# Sequence changes in a minibinder against a DUF3368 protein

The target is a DUF3368 domain-containing protein from Cyanophyceae.

Target sequence: MIVICDTSPILYLLLINQIELLPRLYQTIIIPDVVQAEMQAPGAPLALQNWIDHPPEWLEICSVAPGNDPRLQRLQAGEQAAILLAQSLKADLLIVDDLAARQIAQKLGINIIGLLGILGEAGRRNWLNFPETLRQLLEVTNFRASPQLVQDLLKEFYR

Starting binder: MLKFEEWANMSFEELLDAIKNRPLSIKEMVYFLVAMEDFKKKEGDEEEYRELLEAYRKKMDSF

The predicted pose of the binder on its target:
């Protein structure tokens, strides 16, 4: 299984102490070299810098050739690199939260999941207290999700 | 909007009244769920938990 990840899902998982969900669900996560560089940047949150300075054995880093695909030009560099790498490796899954990046990836036939989807899956498996973990994400971080997205997840989880 | 700590300190009757009768934001719905699950863990009354859960489901259907 080939799973590519963008910067922000890793940040938020670190902030809520749930980074170990990634190897537990997917065994190996691949990030583009551009995403690694974003985490190492002097302005990046210390949680990201410290984590990427001592990368876990389940994290792989792959270089990505820049592309000129006009469909990607409005996206952040890390998001562009993640989509390009997912295409190049024929990834089974792309972990991404940005709405525009998600919409473009889906149009390109790339399967996606977001942070809320990962937490929902972990909750269904009884690996975490789902309402409390969601509360921590929404209270303790600056993570923004549409009210509709949260509503759909809550409705499904407690059906 | 009530703060999480206010939700966390509600009794069964207060939780039931809040979910049935208050207009709640999606964030407050999350707070209710945390309080409901904590109530179940602490109190152990299965019938009261079922009543809260049914009221939640009805609220979400009307959302």
């Amino acid at each position: 299984m080939i799973v590519i990840c963008d910067t922000s899902p890793i940040l938020y998982l670190l902030l809520i102490n749930q980074i170990e969900l990634l190897p537990r669900l997917y065994q190996t996560i691949i990030i583009p070299d551009v995403v690694q560089a974003e985490m190492q940047a002097p302005g990046a949150p210390l949680a990201l810098q410290n984590w990427i300075d001592h990368p876990p054995e389940w994290l792989e880093i792959c270089s990505v050739a820049p592309g000129n695909d006009p469909r990607l030009q409005r996206l952040q560099a890390g998001e562009q690199a993640a989509i390009l790498l997912a295409q190049s490796l024929k990834a089974d899954l792309l972990i991404v939260d940005d709405l525009a990046a998600r919409q473009i990836a889906q149009k390109l036939g790339i399967n996606i999941i977001g942070l809320l989807g990962i937490l929902g899956e972990a909750g269904r498996r009884n690996w975490l207290n789902f309402p409390e973990t969601l509360r921590q994400l929404l209270e303790v971080t600056n993570f923004r999700a549409s009210p509709q997205l949260v509503q759909d997840l809550l409705k499904e989880f407690y059906r | 909007m009530l703060k999480f700590e206010e939700w966390a300190n509600m009794s069964f009757e207060e939780l039931l009244d809040a979910i049935k009768n208050r207009p709640l934001s999606i964030k407050e719905m999350v707070y209710f769920l945390v309080a409901m699950e904590d109530f179940k863990k602490k109190e152990g009354d299965e019938e009261e938990y079922r009543e809260l859960l049914e009221a939640y489901r009805k609220k979400m259907d009307s959302f």

All structures and outcomes here are computed predictions, and binding was never measured.

## 1. E37->Q

Binder E37, in helix 3, lies against target Y158 and hydrogen-bonds to it. The change to glutamine is predicted to destabilize the complex. Q37 keeps that bond, adds one to target N129 and touches P131, so the contacts do not explain the decline. The starting design is kept.

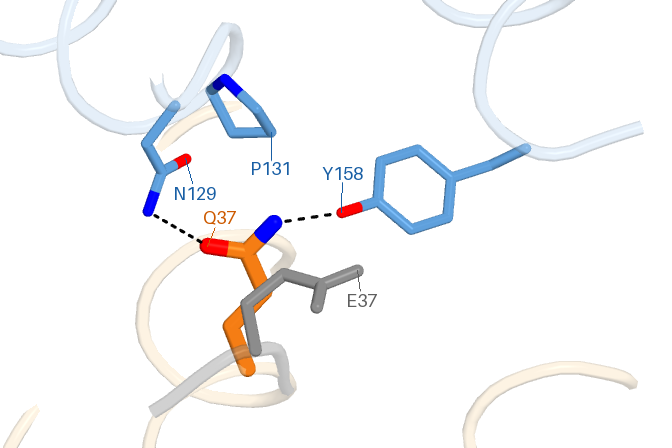
E37->Q near target N129, P131 and Y158, with the old side chain gray, the new one orange and target residues blue. In every panel, a dashed line is a polar contact in that particular model; the text goes by what most predictions agree on, which may be fewer bonds.

## 2. E37->Q and R57->E

This mutant pairs the change at E37, beside target Y158, with a charge reversal in binder helix 4, where R57 hydrogen-bonds to the backbone of target Y158 and R159. Predicted affinity rises, and both changes are carried forward.

Q37 only grazes the target, while E57 rests against Y158. Binder K27 gains a hydrogen bond to the backbone of target L138, and binder V30 also reaches L138. Since E37->Q alone was unfavorable, the gain points to R57->E, at least alongside Q37. An acid plausibly suits the neighborhood of target R159 better than another arginine.

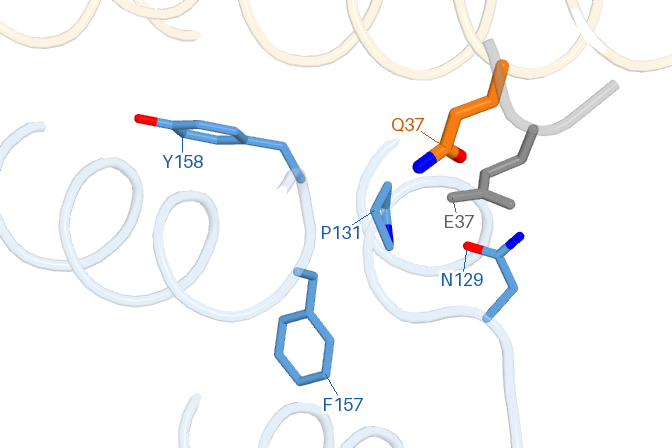
E37->Q with target N129, P131, F157 and Y158.

## 3. F63->M

F63, the binder's last residue, only brushes target Q151 in the best design so far. With methionine there, the modelled interaction gets stronger, and the change is kept. M63 makes equally little contact. Binder E57 gains a hydrogen bond to target Y158, but how the terminal residue would bring this about is unclear.

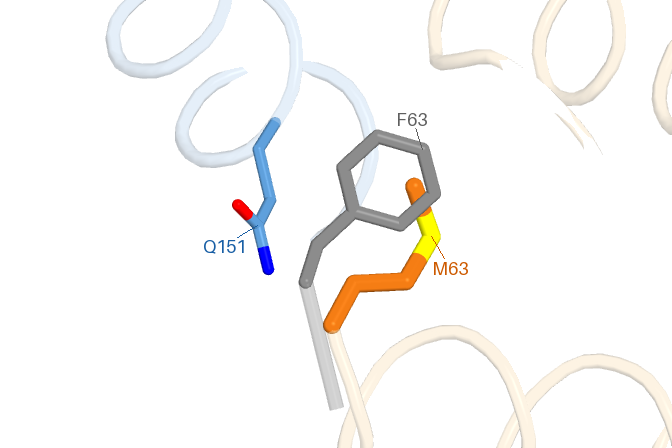
F63->M beside target Q151.

## 4. F4->L

Binder F4, in helix 1, lies against target R135. Predicted affinity falls sharply with leucine, and F4 stays. L4 still touches R135 and also reaches target E139, so contact as such is not lost. A flat aromatic ring may meet the arginine better than a branched side chain does, or may better support the binder's own fold.

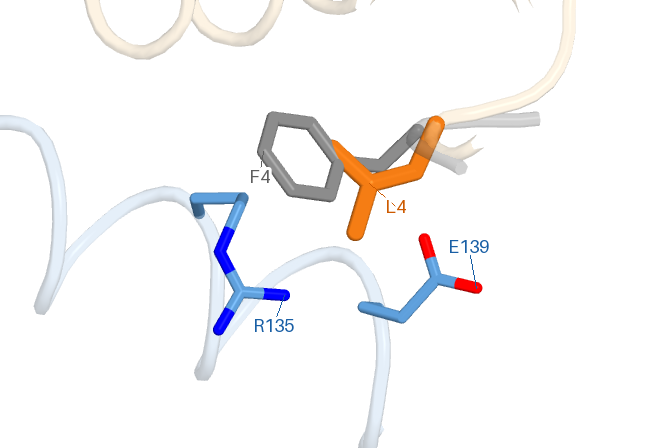
F4->L with target R135 and E139.

## 5. V30->F and Y31->W

In binder helix 3, V30 sits among target L134, R135, L138 and L154, and Y31 leans on R135 and E139. Enlarging both is predicted to be severely damaging, and the mutant is dropped. It cannot be placed reliably on the target, so its contacts are unknown. Crowding around the enclosed position 30 is a plausible cause, but the changes cannot be separated.

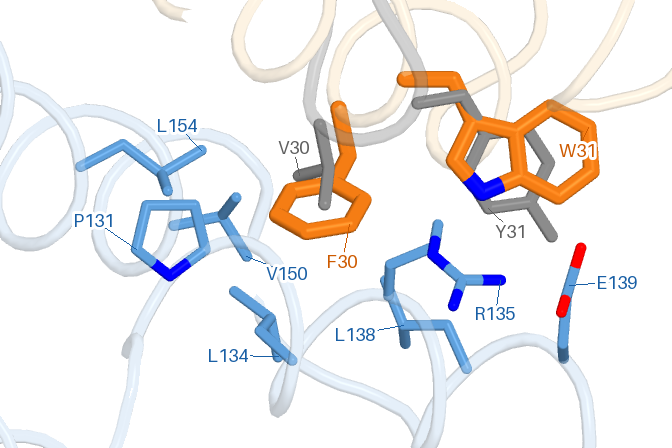
V30->F and Y31->W with target P131, L134, R135, L138, E139, V150 and L154.

## 6. M60->L

Binder M60, in helix 4, touches target Q151, L154 and K155, and its backbone hydrogen-bonds to Q151. Leucine is predicted to stabilize the complex, and this mutant becomes the best design so far. L60 keeps the backbone bond and the packing against L154 and K155, while binder Q37 settles against target P131. Leucine probably fills the same hydrophobic space with less flexibility to lose on binding.

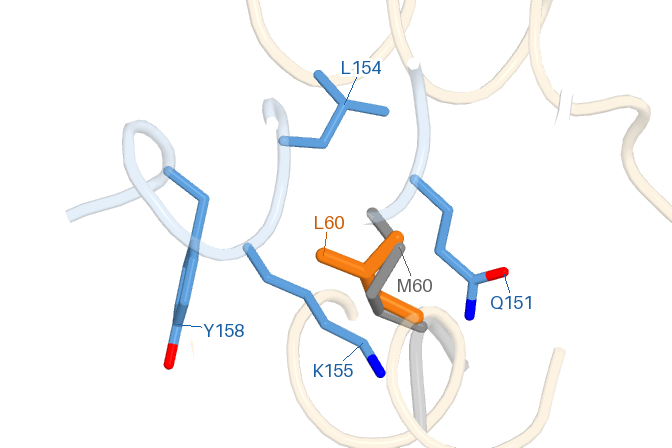
M60->L with target Q151, L154, K155 and Y158.

## 7. K3->S and L53->R

Binder K3 lies in the N-terminal loop with no lasting target contact, and L53 in helix 4 rests on target Y158. Predicted affinity is lower for this mutant, which is set aside. S3 also stays clear of the target. R53 still touches Y158 but brings its positive charge close to target R159, making repulsion a likely contributor.

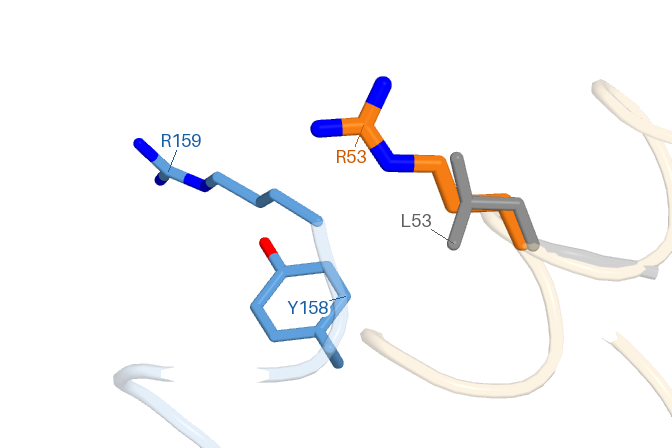
L53->R with target Y158 and R159.

## 8. E57->I

In the best design so far, binder E57 lies against target Y158, hydrogen-bonds to it and forms a salt bridge with R159. Isoleucine makes the modelled interaction much weaker, so E57 remains. I57 hardly reaches Y158 and can form neither polar interaction. Binder V30 and V34 also lose touch with target L138 and E132, respectively. The result suggests that this site needs the carboxylate, and that a hydrophobic side chain is no substitute.

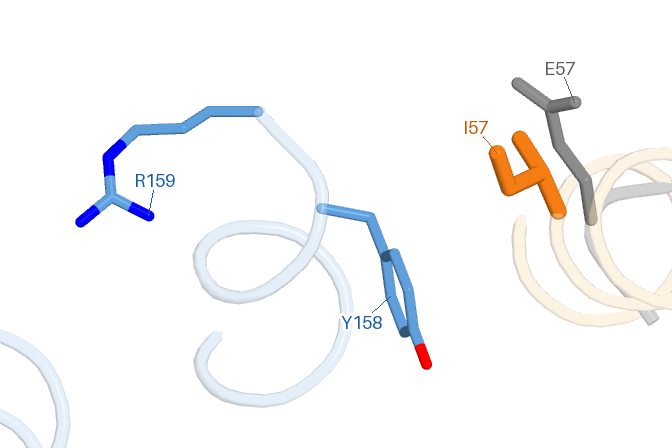
E57->I with target Y158 and R159.

## 9. D45->N

Binder D45 sits in the loop before helix 4, away from the target. Asparagine is predicted to be tolerated, with no clear gain, and is not adopted. N45 makes no contact either, so the charge at this position appears to matter little.

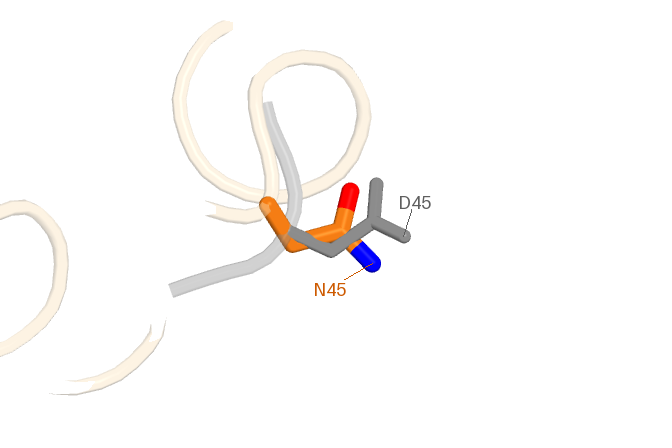
D45->N, with no target residue close enough to be drawn.

## 10. V30->I and L53->Q

Binder V30 nestles against target L134, R135, L138 and L154, and L53 touches Y158. Together the changes are predicted to destabilize the complex, and neither is kept. I30 trades L138 for target V150, binder I26 loses target P147, and Q53 remains on Y158. The extra bulk at 30 may shift helix 3, or the amide at 53 may suit the tyrosine ring less well than leucine. Either could account for the decline.

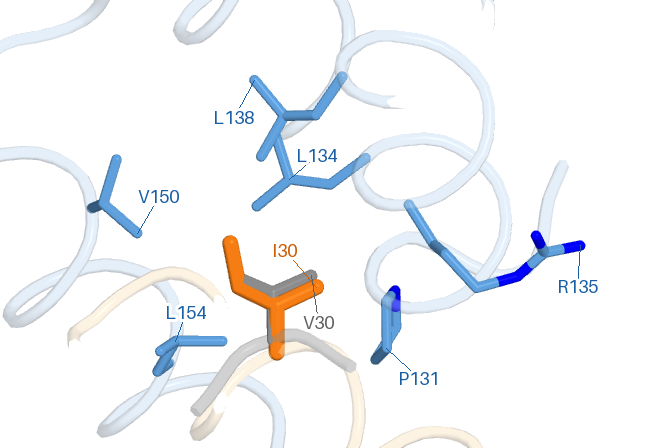
V30->I with target P131, L134, R135, L138, V150 and L154.

## 11. E48->H and E51->K

Both glutamates are in binder helix 4, and neither holds a contact with the target. Predicted affinity is essentially unchanged, and the best design so far stands. H48 and K51 also stay out of the interface, which probably explains why even a charge reversal has so little effect.

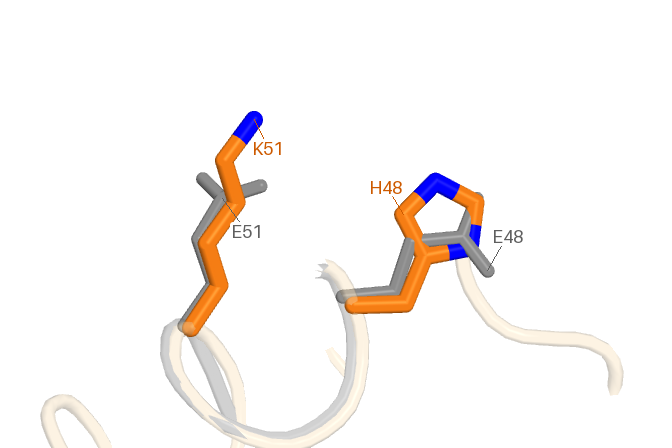
E48->H and E51->K, with no target residue near enough to appear.

## 12. K3->S and Y31->F

Binder K3 is off the interface, while Y31 lies against target R135. The modelled interaction stays about as strong, and the changes are not carried forward. F31 touches R135 and E139, S3 grazes E139, and the backbone of binder F4 hydrogen-bonds to E139. The hydroxyl of Y31 therefore seems dispensable when the ring remains. This result also makes L53->R the likelier cause of the decline in mutant 7.

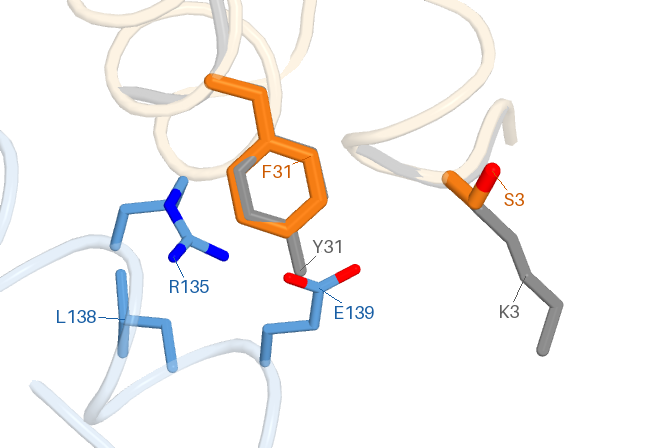
Y31->F and K3->S with target R135, L138 and E139.

## 13. L33->F and Q37->H

In binder helix 3, L33 touches target P131 and Y158, and Q37 touches P131. Predicted affinity falls, and the mutant is discarded. F33 additionally reaches target L154, and H37 hydrogen-bonds to the backbone of F157 and Y158. However, binder I26 and V30 both lose L154, and I26 also loses Q151. The larger ring at 33 may displace these residues, although histidine could share the responsibility.

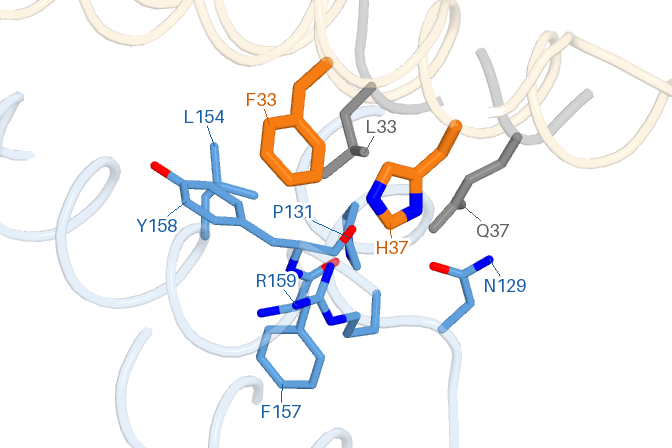
L33->F and Q37->H with target N129, P131, L154, F157, Y158 and R159.

## 14. I26->F

Binder I26, near the start of helix 3, fits against target P147, V150, Q151 and L154. Phenylalanine is predicted to be strongly damaging, and I26 is retained. F26 reaches only P147 and V150. Binder V30 and L60 lose L154, and L60 also loses its backbone bond to Q151. The ring is probably too large for this spot and props the binder away from the target helix.

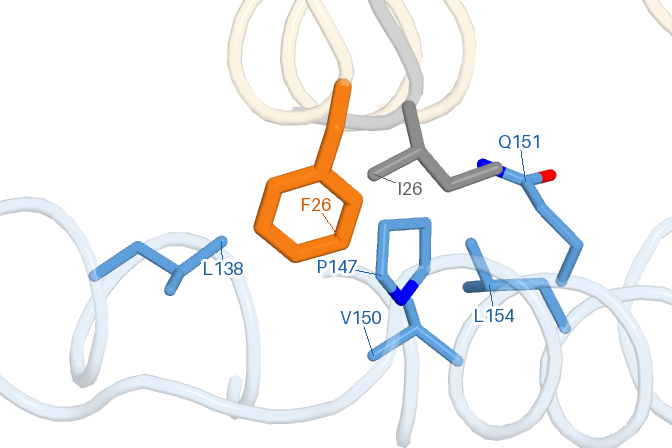
I26->F with target L138, P147, V150, Q151 and L154.

## 15. Y56->L and L60->V

In binder helix 4, Y56 lies against target Y158, while L60 touches L154 and K155 and bonds to Q151 through its backbone. Predicted affinity is much lower with these smaller residues, and neither is kept. L56 meets L154 instead of Y158. V60 touches Q151 and L154 but loses K155 and the backbone bond, and binder I26 and V30 come off L154. The loss of aromatic packing and valine's poorer fit to a helix may both contribute.

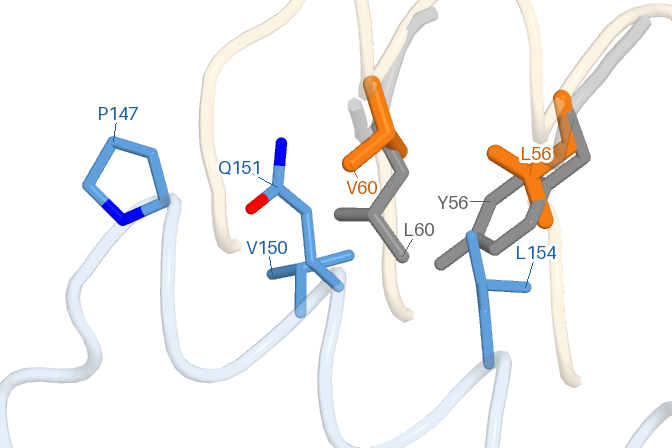
L60->V and Y56->L with target P147, V150, Q151 and L154, the old binder laid onto the new pose.

## 16. E57->R and L60->F

Binder E57 engages target Y158 and R159, and L60 sits against L154 and K155. This mutant is predicted to destabilize the complex greatly and is not adopted. R57 still touches Y158 but lacks the hydrogen bond and salt bridge. F60 spreads across Q151, L154, K155 and Y158, yet its backbone bond is gone, and binder I26 and V30 lose L154. The charge reversal and the added bulk are both plausible causes.

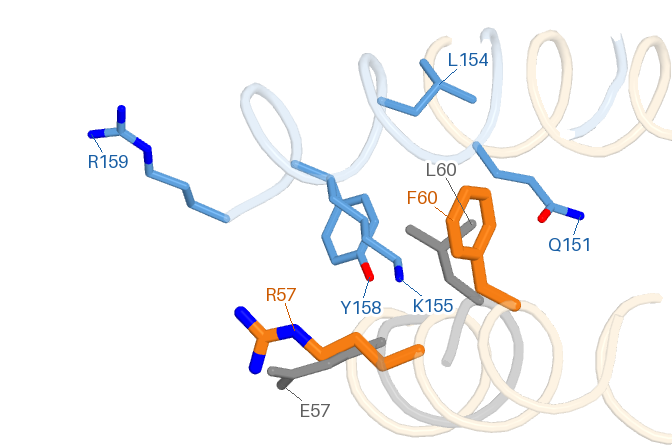
L60->F and E57->R with target Q151, L154, K155, Y158 and R159.

## 17. Y31->R and L53->F

Binder Y31 rests on target R135, and L53 on Y158. Predicted affinity drops steeply, so both original residues stay. The mutant has no dependable binding geometry from which to read contacts. R31 might be repelled by R135, and F53 might crowd Y158, but both explanations are conjecture.

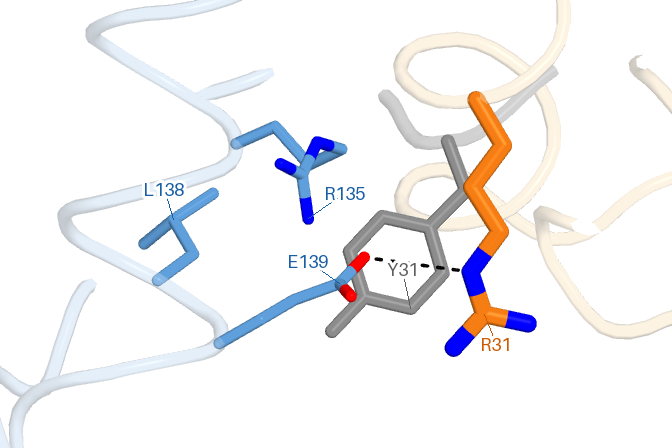
Y31->R with target R135, L138 and E139.

## 18. L60->P

Binder L60 anchors the end of helix 4 against target Q151, L154 and K155. With proline, the modelled interaction gets far weaker, and L60 is retained. P60 keeps no lasting hold on the target, binder I26 and V30 lose L154, and E57 loses its hydrogen bond to Y158. Proline lacks both leucine's reach and a backbone NH, so it probably distorts the helix as well as vacating the site.

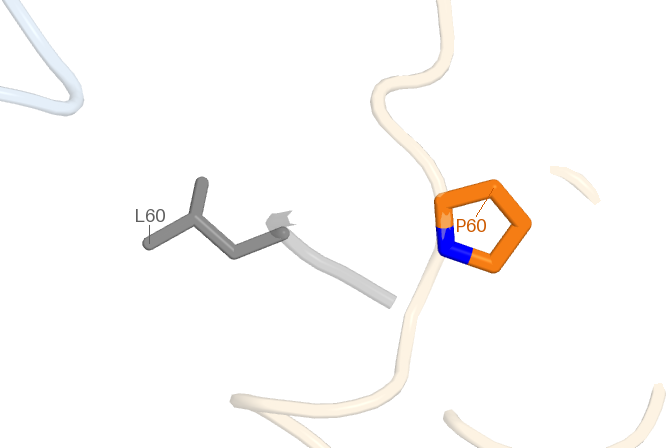
L60->P, with the old binder laid onto the new pose and no target residue close enough to be drawn.

## The best design

The best design overall is mutant 6, which carries E37->Q, R57->E, M60->L and F63->M. Its predicted affinity is much higher than that of the starting binder, and its interface is modelled with confidence.

Final binder: MLKFEEWANMSFEELLDAIKNRPLSIKEMVYFLVAMQDFKKKEGDEEEYRELLEAYEKKLDSM

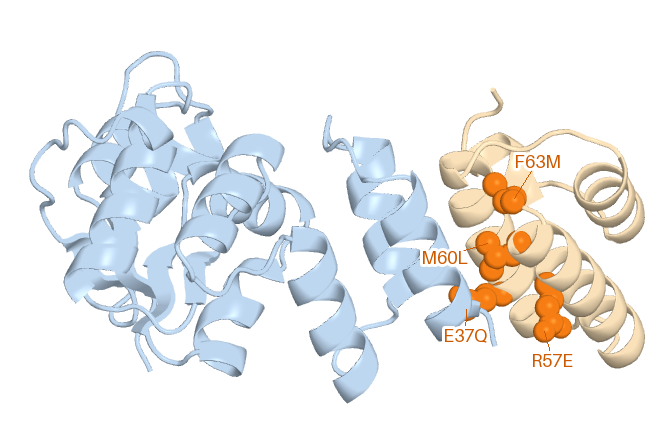
The whole final complex, with the target pale blue, the binder pale orange and side chains that differ from the start as orange spheres.

## What the predictions favor

The predictions favor medium-sized aliphatic side chains at binder I26, V30 and L60, gathered around target L154, with L33 and V34 against target P131. Several of the least favorable mutants lose the contacts of I26 and V30 with L154, even while gaining others. A ring at 26 and proline at 60 should be avoided. Larger residues at 30 and 33, and valine or phenylalanine at 60, also fare poorly, although only in paired changes.

Near target Y158 and R159, the preferred arrangement is glutamate at binder position 57, with L53 and Y56 against the tyrosine. Isoleucine at 57 is strongly disfavored, and positive charge at 53 or 57 appears unsuitable. Beside target R135, the predictions favor aromatic rings: phenylalanine at binder position 4, and tyrosine or phenylalanine at 31. Binder K27 adds a hydrogen bond to the backbone of target L138.

Binder Q37 is predicted to be advantageous only as part of the pair with E57, and the benefit of M63 has no clear structural explanation. Binder positions 3, 45, 48 and 51 appear to tolerate the changes tried but offer no predicted gain.